# Side-chain preferences of a minibinder against a Chlamydia aldolase

A lone tryptophan sits on a strand of the probable dihydroneopterin aldolase from Chlamydia pneumoniae, in a site it shares with several charged side chains and a proline-rich loop. This is the target surface for a 94-residue minibinder. All structures and binding effects described here are computed, not measured.

Target sequence: MIAIERYQLIISKFRMWLFLGCSVEERHFKQPVLISVTFSYNEVPSACLSDKLSDACCYLEVTSLIEEIANTKPYALIEHLANELFDSLVISFGDKASKIDLEVEKERPPVPNLLNPIKFTISKELCPSPVLSA

Starting binder: NKVVNAYPGASVEAELEDNEITVTVDFFEDGKKVKRAVIDDFDTDEGAEVEDVYVKIEQDPNDPDKAYVVVFYKVGGDPYMDRSHVNKSEAEPQ

A model of the two together, with the target as the first chain:
């Protein structure tokens, strides 16, 4: 049996206060939204060996990108916010990970008797880099 | 500290102290206070000064013992809200 090594960088429940939703209140008041990102690697990431920041998914850059995209406009749908965030994460970090998982949570849903956050998730296995001829 | 909306059988009050919001809900039967809930789990941005707090409480249209509280406030002029559920049957007897 071949051992499978799994490496992950997890940014869990990054809280932002965002205009998100369709109701009059949600369009005019910021509400708490939690954003989680997981970068998965099928092989030992270069940063594990090099100790160089340039080889890592810098979590300060990740959270800054999330803030930039999430504050671009008042979003109506959690699905659309998640899609815009995910596309930007793939563009900026997709060459450094084998898989990206995104979870967006509306922490305080305006639904009677719904006690837990509403969540939307996107997960994508990423294409490997092209093989270069030497 | 300002109440925007409430319903018969309940009163609500918000207090801001040390940059923390606390909401008190009192439930009434026949004009007498019978239950009290205190809600203090509203997380505000750390280090950001909260101002202009006001609150409402709305009864669940499908369950008269359930309600939800919405607090409104400002940080740096930006409007914020947060919500919490409250259940009269779980509130502290008075």
């Amino acid at each position: 049996m071949i051992a499978i090594e799994r490496y992950q960088l997890i940014i869990s429940k990054f809280r932002m206060w965002l205009f998100l939703g369709c109701s009059v209140e949600e369009r005019h008041f910021k509400q708490p939204v939690l954003i989680s990102v997981t970068f998965s690697y099928n092989e030992v990431p270069s940063a594990c060996l090099s100790d160089k920041l340039s080889d890592a998914c810098c979590y300060l850059e990740v959270t800054s990108l999330i803030e930039e995209i999430a504050n671009t406009k008042p979003y109506a749908l959690i699905e659309h916010l998640a899609n815009e965030l995910f596309d930007s994460l793939v563009i900026s970090f997709g060459d450094k990970a084998s898989k990206i998982d995104l979870e967006v949570e509306k922490e305080r849903p305006p639904v009677p008797n719904l006690l837990n956050p509403i969540k939307f998730t996107i997960s994508k296995e990423l294409c490997p880099s092209p093989v270069l001829s030497a | 500290n300002k109440v925007v909306n409430a319903y018969p059988g309940a009163s609500v009050e918000a207090e801001l102290e040390d940059n923390e919001i606390t909401v008190t809900v009192d439930f009434f039967e026949d004009g007498k206070k019978v239950k009290r809930a205190v809600i203090d789990d509203f997380d505000t941005d750390e280090g950001a000064e909260v101002e202009d707090v006001y609150v409402k409480i709305e009864q669940d249209p499908n369950d008269p013992d359930k309600a939800y509280v919405v607090v409104f406030y400002k940080v740096g002029g930006d409007p914020y809200m947060d919500r919490s559920h409250v259940n009269k049957s779980e509130a502290e007897p008075q």

The tryptophan is target W17. Binder strand 7 pairs with the backbone of target K30 through P79 and M81, while binder F72, on strand 6, rests against target E25 and F29. Each mutant is compared with the baseline, the best design so far.

1. For the R83->F mutant, we'd expect binding on par with the starting baseline. On strand 7, the arginine lies against target R108 and P110 and hydrogen-bonds to the R108 backbone. Phenylalanine keeps only the P110 contact, but binder D41 gains a salt bridge to R108, which may compensate. The arginine stays.

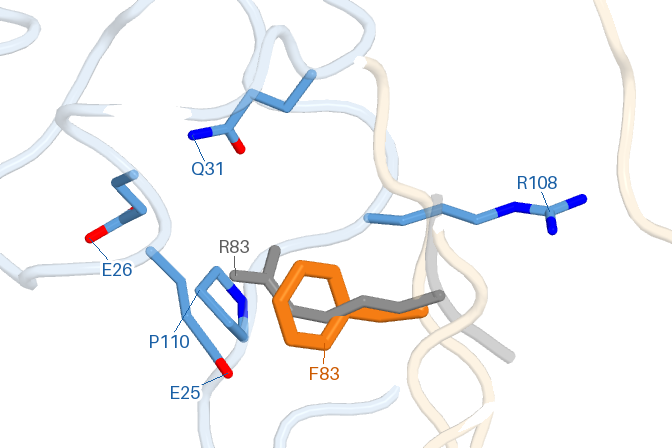
R83->F, with the old side chain in gray, the new one in orange, and target E25, E26, Q31, R108 and P110 in blue. Only one of the repeated predictions is pictured each time, with dashes for its possible hydrogen bonds; only those that persist from model to model count as bonds in the text.

2. With D45->P, predicted affinity improves slightly over the baseline. This loop residue trades a hydrogen bond to target W17 for packing against it, and binder D43 gains a salt bridge to target R108 while also nearing the like-charged E107. Proline's nonpolar ring plausibly suits the indole, and P45 is carried forward.

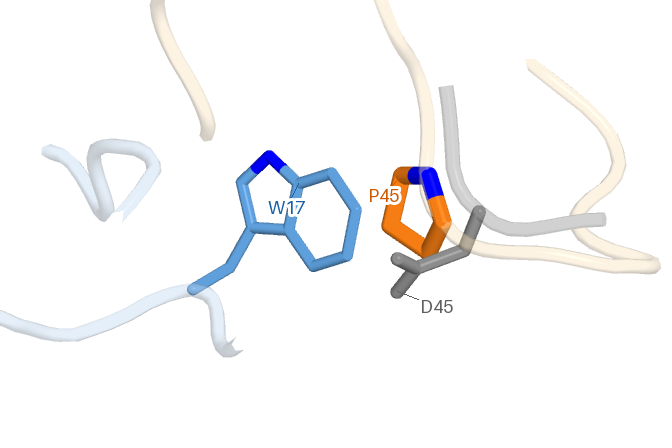
D45->P beside target W17.

3. Put simply, H85->D is predicted to leave the binder sticking much as before. The strand 7 histidine only grazes target V111, N113 and L114, and aspartate finds no lasting partner, so there was probably little to lose. The baseline keeps H85.

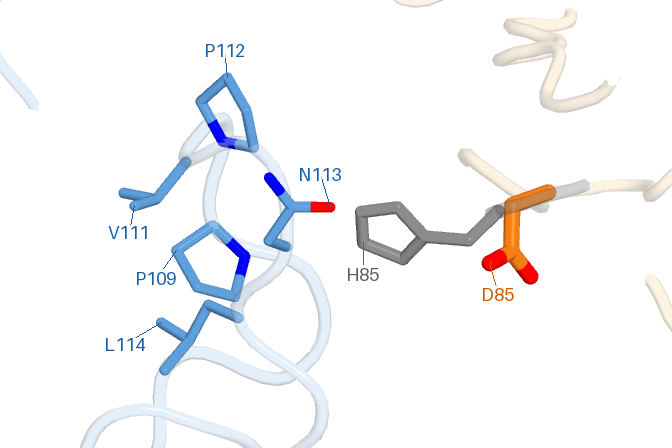
H85->D with target P109, V111, P112, N113 and L114.

4. Modelled binding after P45->M/K66->N/Y80->I is tentatively reduced. Methionine still touches target W17, and isoleucine on strand 7 still meets W17 and K30, but asparagine on strand 6 loses the lysine's hydrogen bond and packing with target N113. Binder D41 and D43 also lose their bonds to target R108. No single substitution can be blamed, and none is kept.

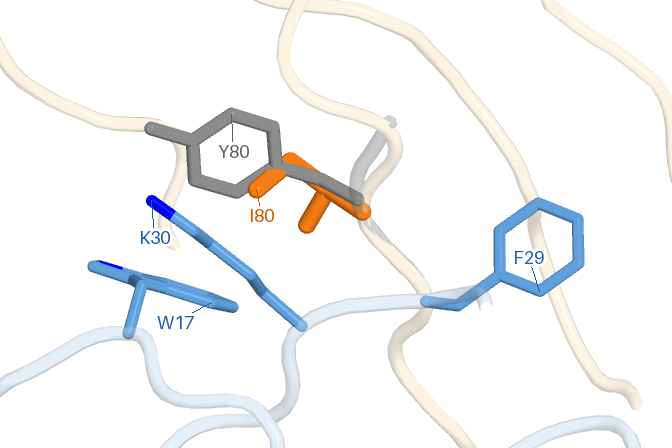
Y80->I with target W17, F29 and K30.

5. The prediction flags Y73->A as a possible affinity loss. This strand 6 tyrosine only brushes target W17, and alanine makes no steady contact, so direct packing explains little. The ring may support neighboring binder residues, since D41 and D43 lose bonds to target R108 and K66 loses its hydrogen bond to target N113. Y73 stays.

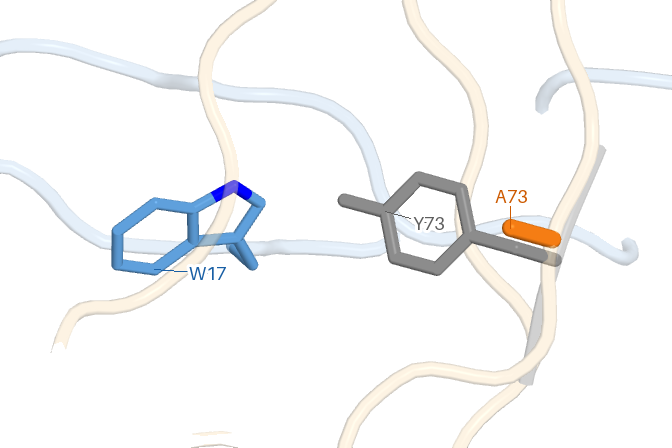
Y73->A near target W17.

6. For F72->D/Y80->E/R83->M, we'd expect far weaker binding than the baseline's. The original residues cover target E25 and F29, W17 and K30, and P110, respectively. The mutant cannot be placed reliably, so its contacts are unknown. Replacing two aromatic rings with acids, one beside target E25, is a plausible cause, and the set is dropped.

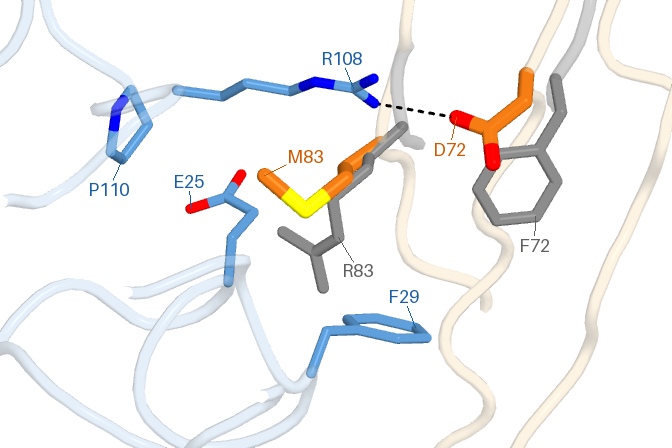
R83->M and F72->D, with the old binder overlaid on the new pose, near target E25, F29, R108 and P110.

7. With D43->E, computed affinity is retained. The longer loop acid keeps the packing and salt bridge with target R15, loses the bridge to R108, and remains close to the negative charge of E107. Extra reach alone seems to offer nothing, and the baseline stands.

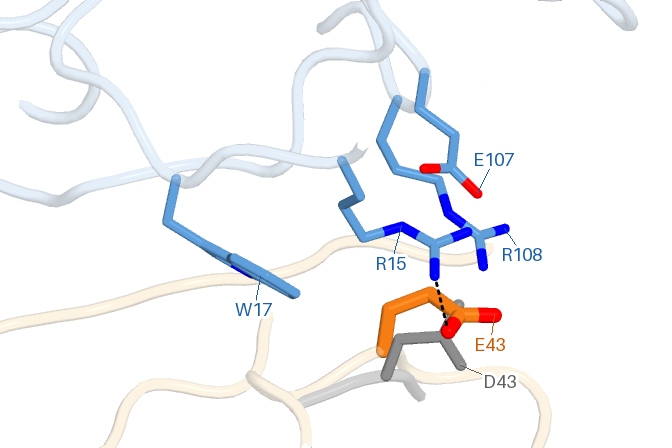
D43->E among target R15, W17, E107 and R108.

8. In short, F72->Y leaves the modelled binder holding on about as tightly. The ring still lies against target E25 and F29, and the hydroxyl adds a hydrogen bond to E25. That bond may only repay the cost of displacing water. The substitution is not adopted here.

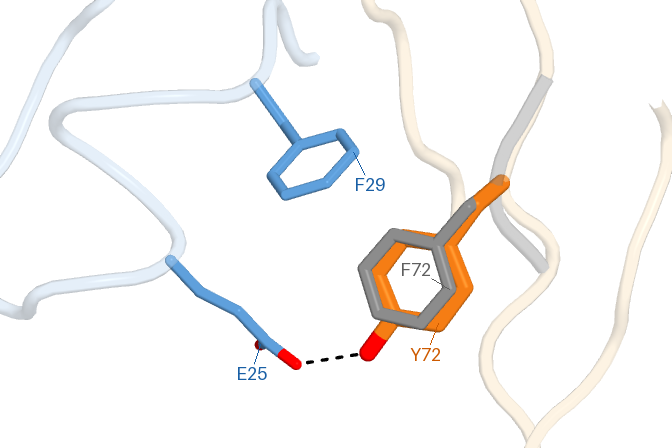
F72->Y against target E25 and F29.

9. Predicted binding after K66->H/F72->H/M81->S appears reduced. H66 loses the lysine's hold on target N113, while H72 keeps the ring contacts and hydrogen-bonds to target E25. Serine preserves the backbone pairing with target K30, but where methionine covered E25, E26, F29 and Q31, it packs only against F29. The lost coverage may matter, though the three effects cannot be separated. All are discarded.

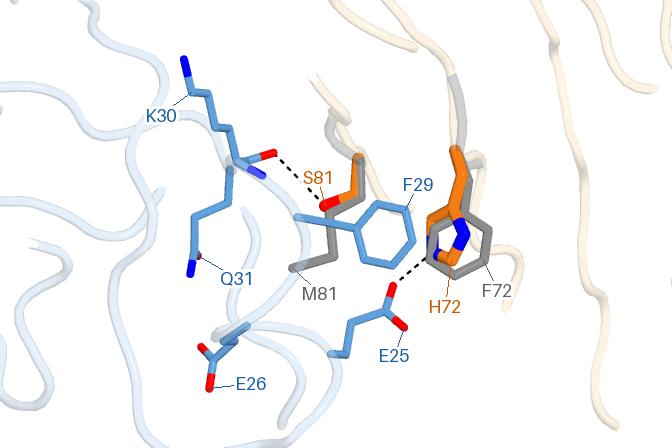
M81->S and F72->H with target E25, E26, F29, K30 and Q31.

10. R83->W registers as possibly neutral for predicted affinity. In this baseline the arginine leans on target P110, whereas tryptophan spreads from R108 to V111 and hydrogen-bonds to the backbone of R108 and P109. The contacts do not explain why the broader footprint brings no gain. R83 remains.

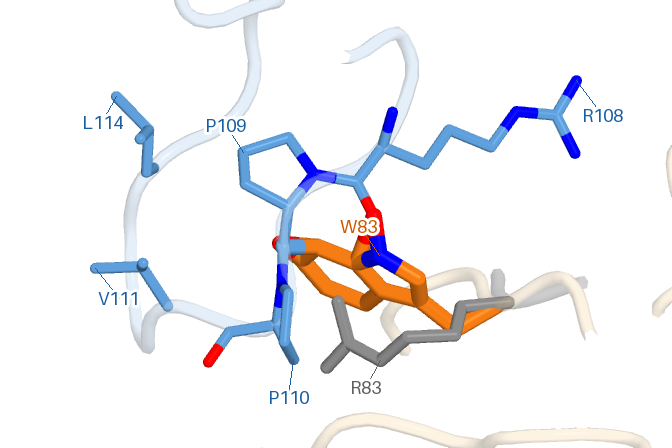
R83->W along target R108, P109, P110, V111 and L114.

11. For P79->F, we'd expect binding to match the baseline's. Both residues sit against target F29 and make the same main-chain hydrogen bond to K30. The larger ring finds no additional partner, which may be why little changes, and proline stays.

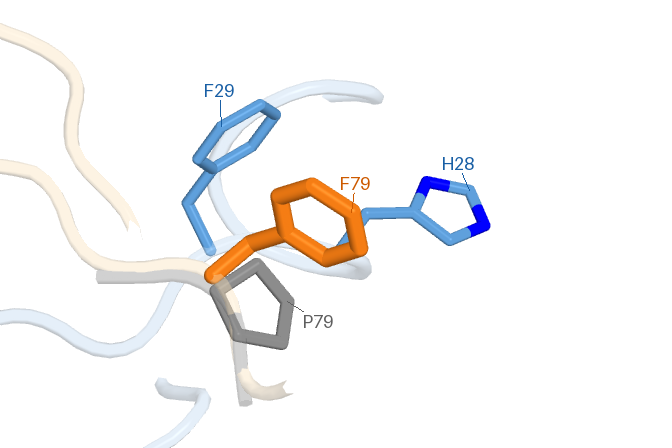
P79->F beside target H28 and F29.

12. With F72->I, predicted affinity falls far below the baseline's. Phenylalanine lay against target E25 and F29, and with isoleucine no dependable bound arrangement emerges. Hydrophobicity alone seems insufficient here, perhaps because a beta-branched side chain lacks the ring's reach and flat face. The substitution is rejected.

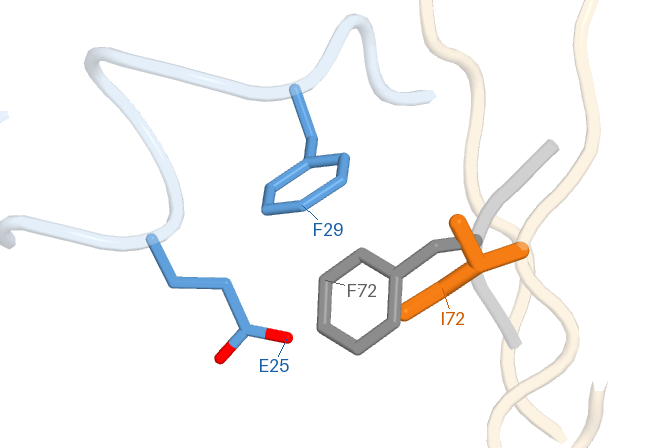
F72->I with target E25 and F29.

13. Put simply, D43->L is predicted to make the binder stick far more tightly. Aspartate formed salt bridges with target R15 and R108 but sat near E107. Leucine gives up those bridges and nestles against target W17, P32, E107 and R108. The likely explanation is that an indole, a proline and the aliphatic stems of charged residues form a nonpolar patch, which leucine covers without charge repulsion. L43 joins P45 in the baseline.

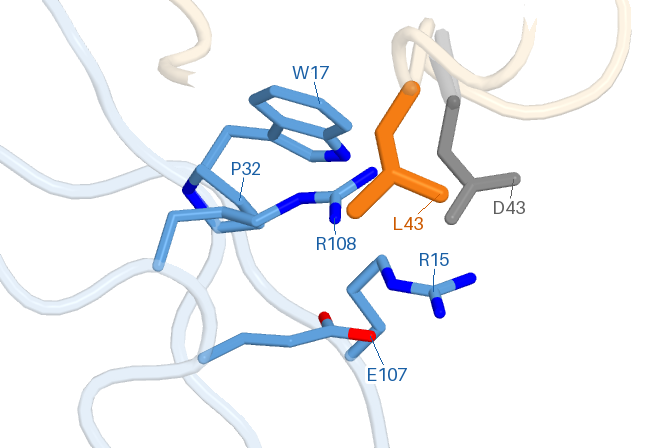
D43->L among target R15, W17, P32, E107 and R108.

14. Computed binding after K66->N is tentatively unchanged. Asparagine hydrogen-bonds to target N113 as lysine did, and binder D60 picks up contacts with target P112 and N113. The positive charge seems dispensable in this background, but with no gain the baseline keeps K66.

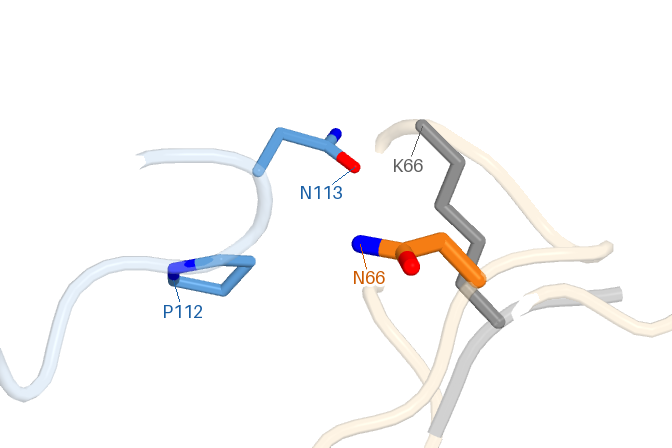
K66->N near target P112 and N113.

15. The prediction flags L43->E/D60->N/R83->Y for a possible large loss of affinity. Glutamate trades leucine's packing for contact with target R15, salt bridges to R15 and R108, and a like charge near E107. Binder loop residue 60 goes from grazing target P112 to hydrogen-bonding with N113. Y83 lies along target R108 and P110 but lacks the arginine's links to E26 and Q31. Mutants 7 and 13 point to position 43 as the likely main cost, and the set is dropped.

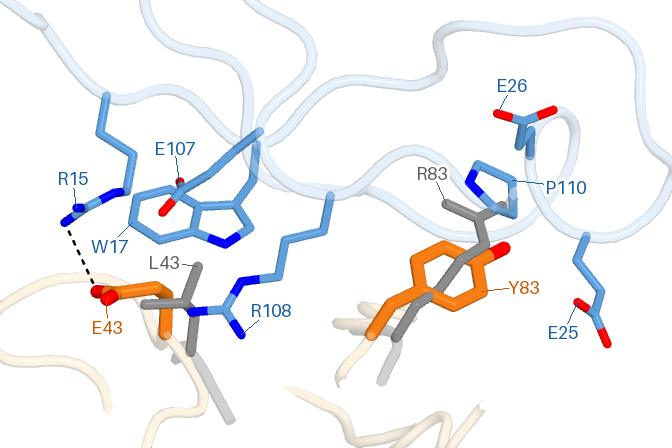
L43->E and R83->Y with target R15, W17, E25, E26, E107, R108 and P110.

16. For F72->Y, now alongside L43, we'd expect binding level with the baseline's. Tyrosine again preserves the packing on target E25 and F29 and adds a hydrogen bond to E25, while binder R83 moves its salt bridge from target E26 to E25. The two rings look interchangeable, and the baseline is unchanged.

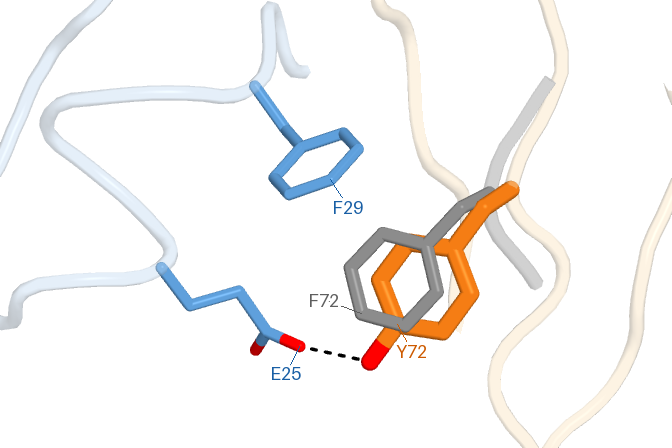
F72->Y beside target E25 and F29.

17. With P79->Y, modelled affinity holds at the baseline level. Tyrosine keeps proline's contact with target F29 and its backbone bond to K30, just as phenylalanine did. The main chain probably matters more than the side chain here, and P79 stays.

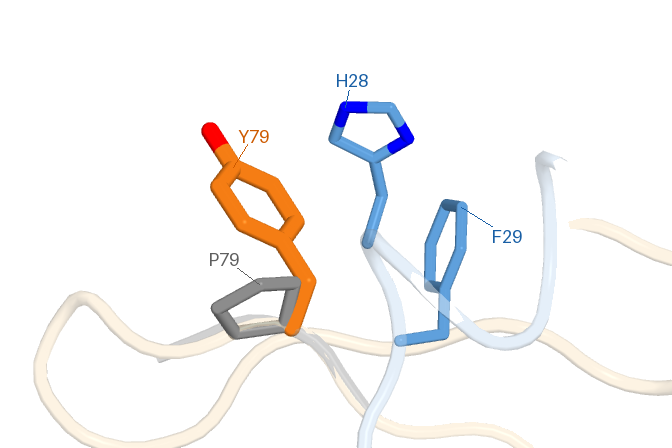
P79->Y near target H28 and F29.

18. In plain terms, Y68->M/F72->Y/D78->E is predicted to tighten the binder's grip. On strand 6, residue 68 shifts from target P112 to P110 and V111, and Y72 adds its hydrogen bond to target E25. On strand 7, glutamate keeps aspartate's salt bridge to target K30. F72->Y alone was neutral, so the gain probably involves the other substitutions or the combination. All three are carried forward.

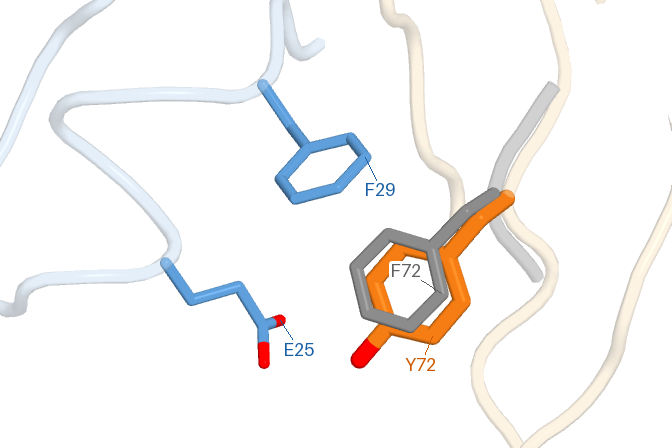
F72->Y with target E25 and F29.

The best design overall carries D43->L/D45->P/Y68->M/F72->Y/D78->E and is predicted to bind far more strongly than the start.

Final binder: NKVVNAYPGASVEAELEDNEITVTVDFFEDGKKVKRAVIDDFLTPEGAEVEDVYVKIEQDPNDPDKAMVVVYYKVGGEPYMDRSHVNKSEAEPQ

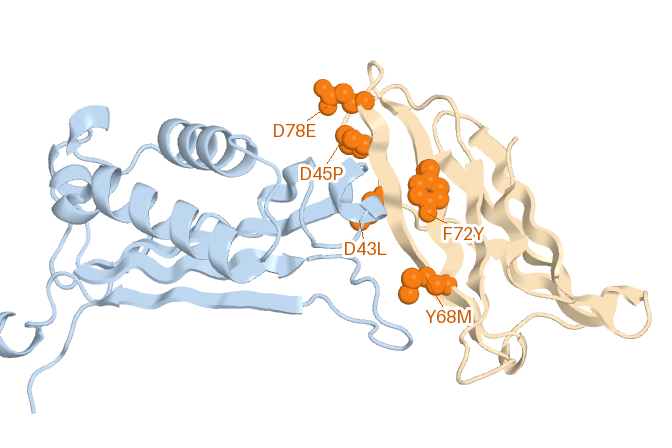
The whole final complex, with the target in pale blue, the binder in pale orange, and side chains that differ from the start as orange spheres.

The predictions favor a binder that meets target W17 with nonpolar loop residues: leucine at 43 above all, with a slight benefit from proline at 45. They also favor phenylalanine or tyrosine at binder position 72, against target E25 and F29. Strand 7 pairs with the backbone of target K30, presenting Y80 and M81 for packing and an acid at 78 for the lysine's charge. The evidence for binder M68, E78, Y80 and M81 comes only from combined substitutions.

Binder positions 66, 79, 83 and 85 tolerate the single substitutions tried, and bigger aromatic side chains at 79 or 83 bring no predicted gain. The predictions argue against an acid at 43 despite its salt bridges, against losing the aromatic ring at 72, and against trimming Y73 to alanine, even though it hardly touches the target.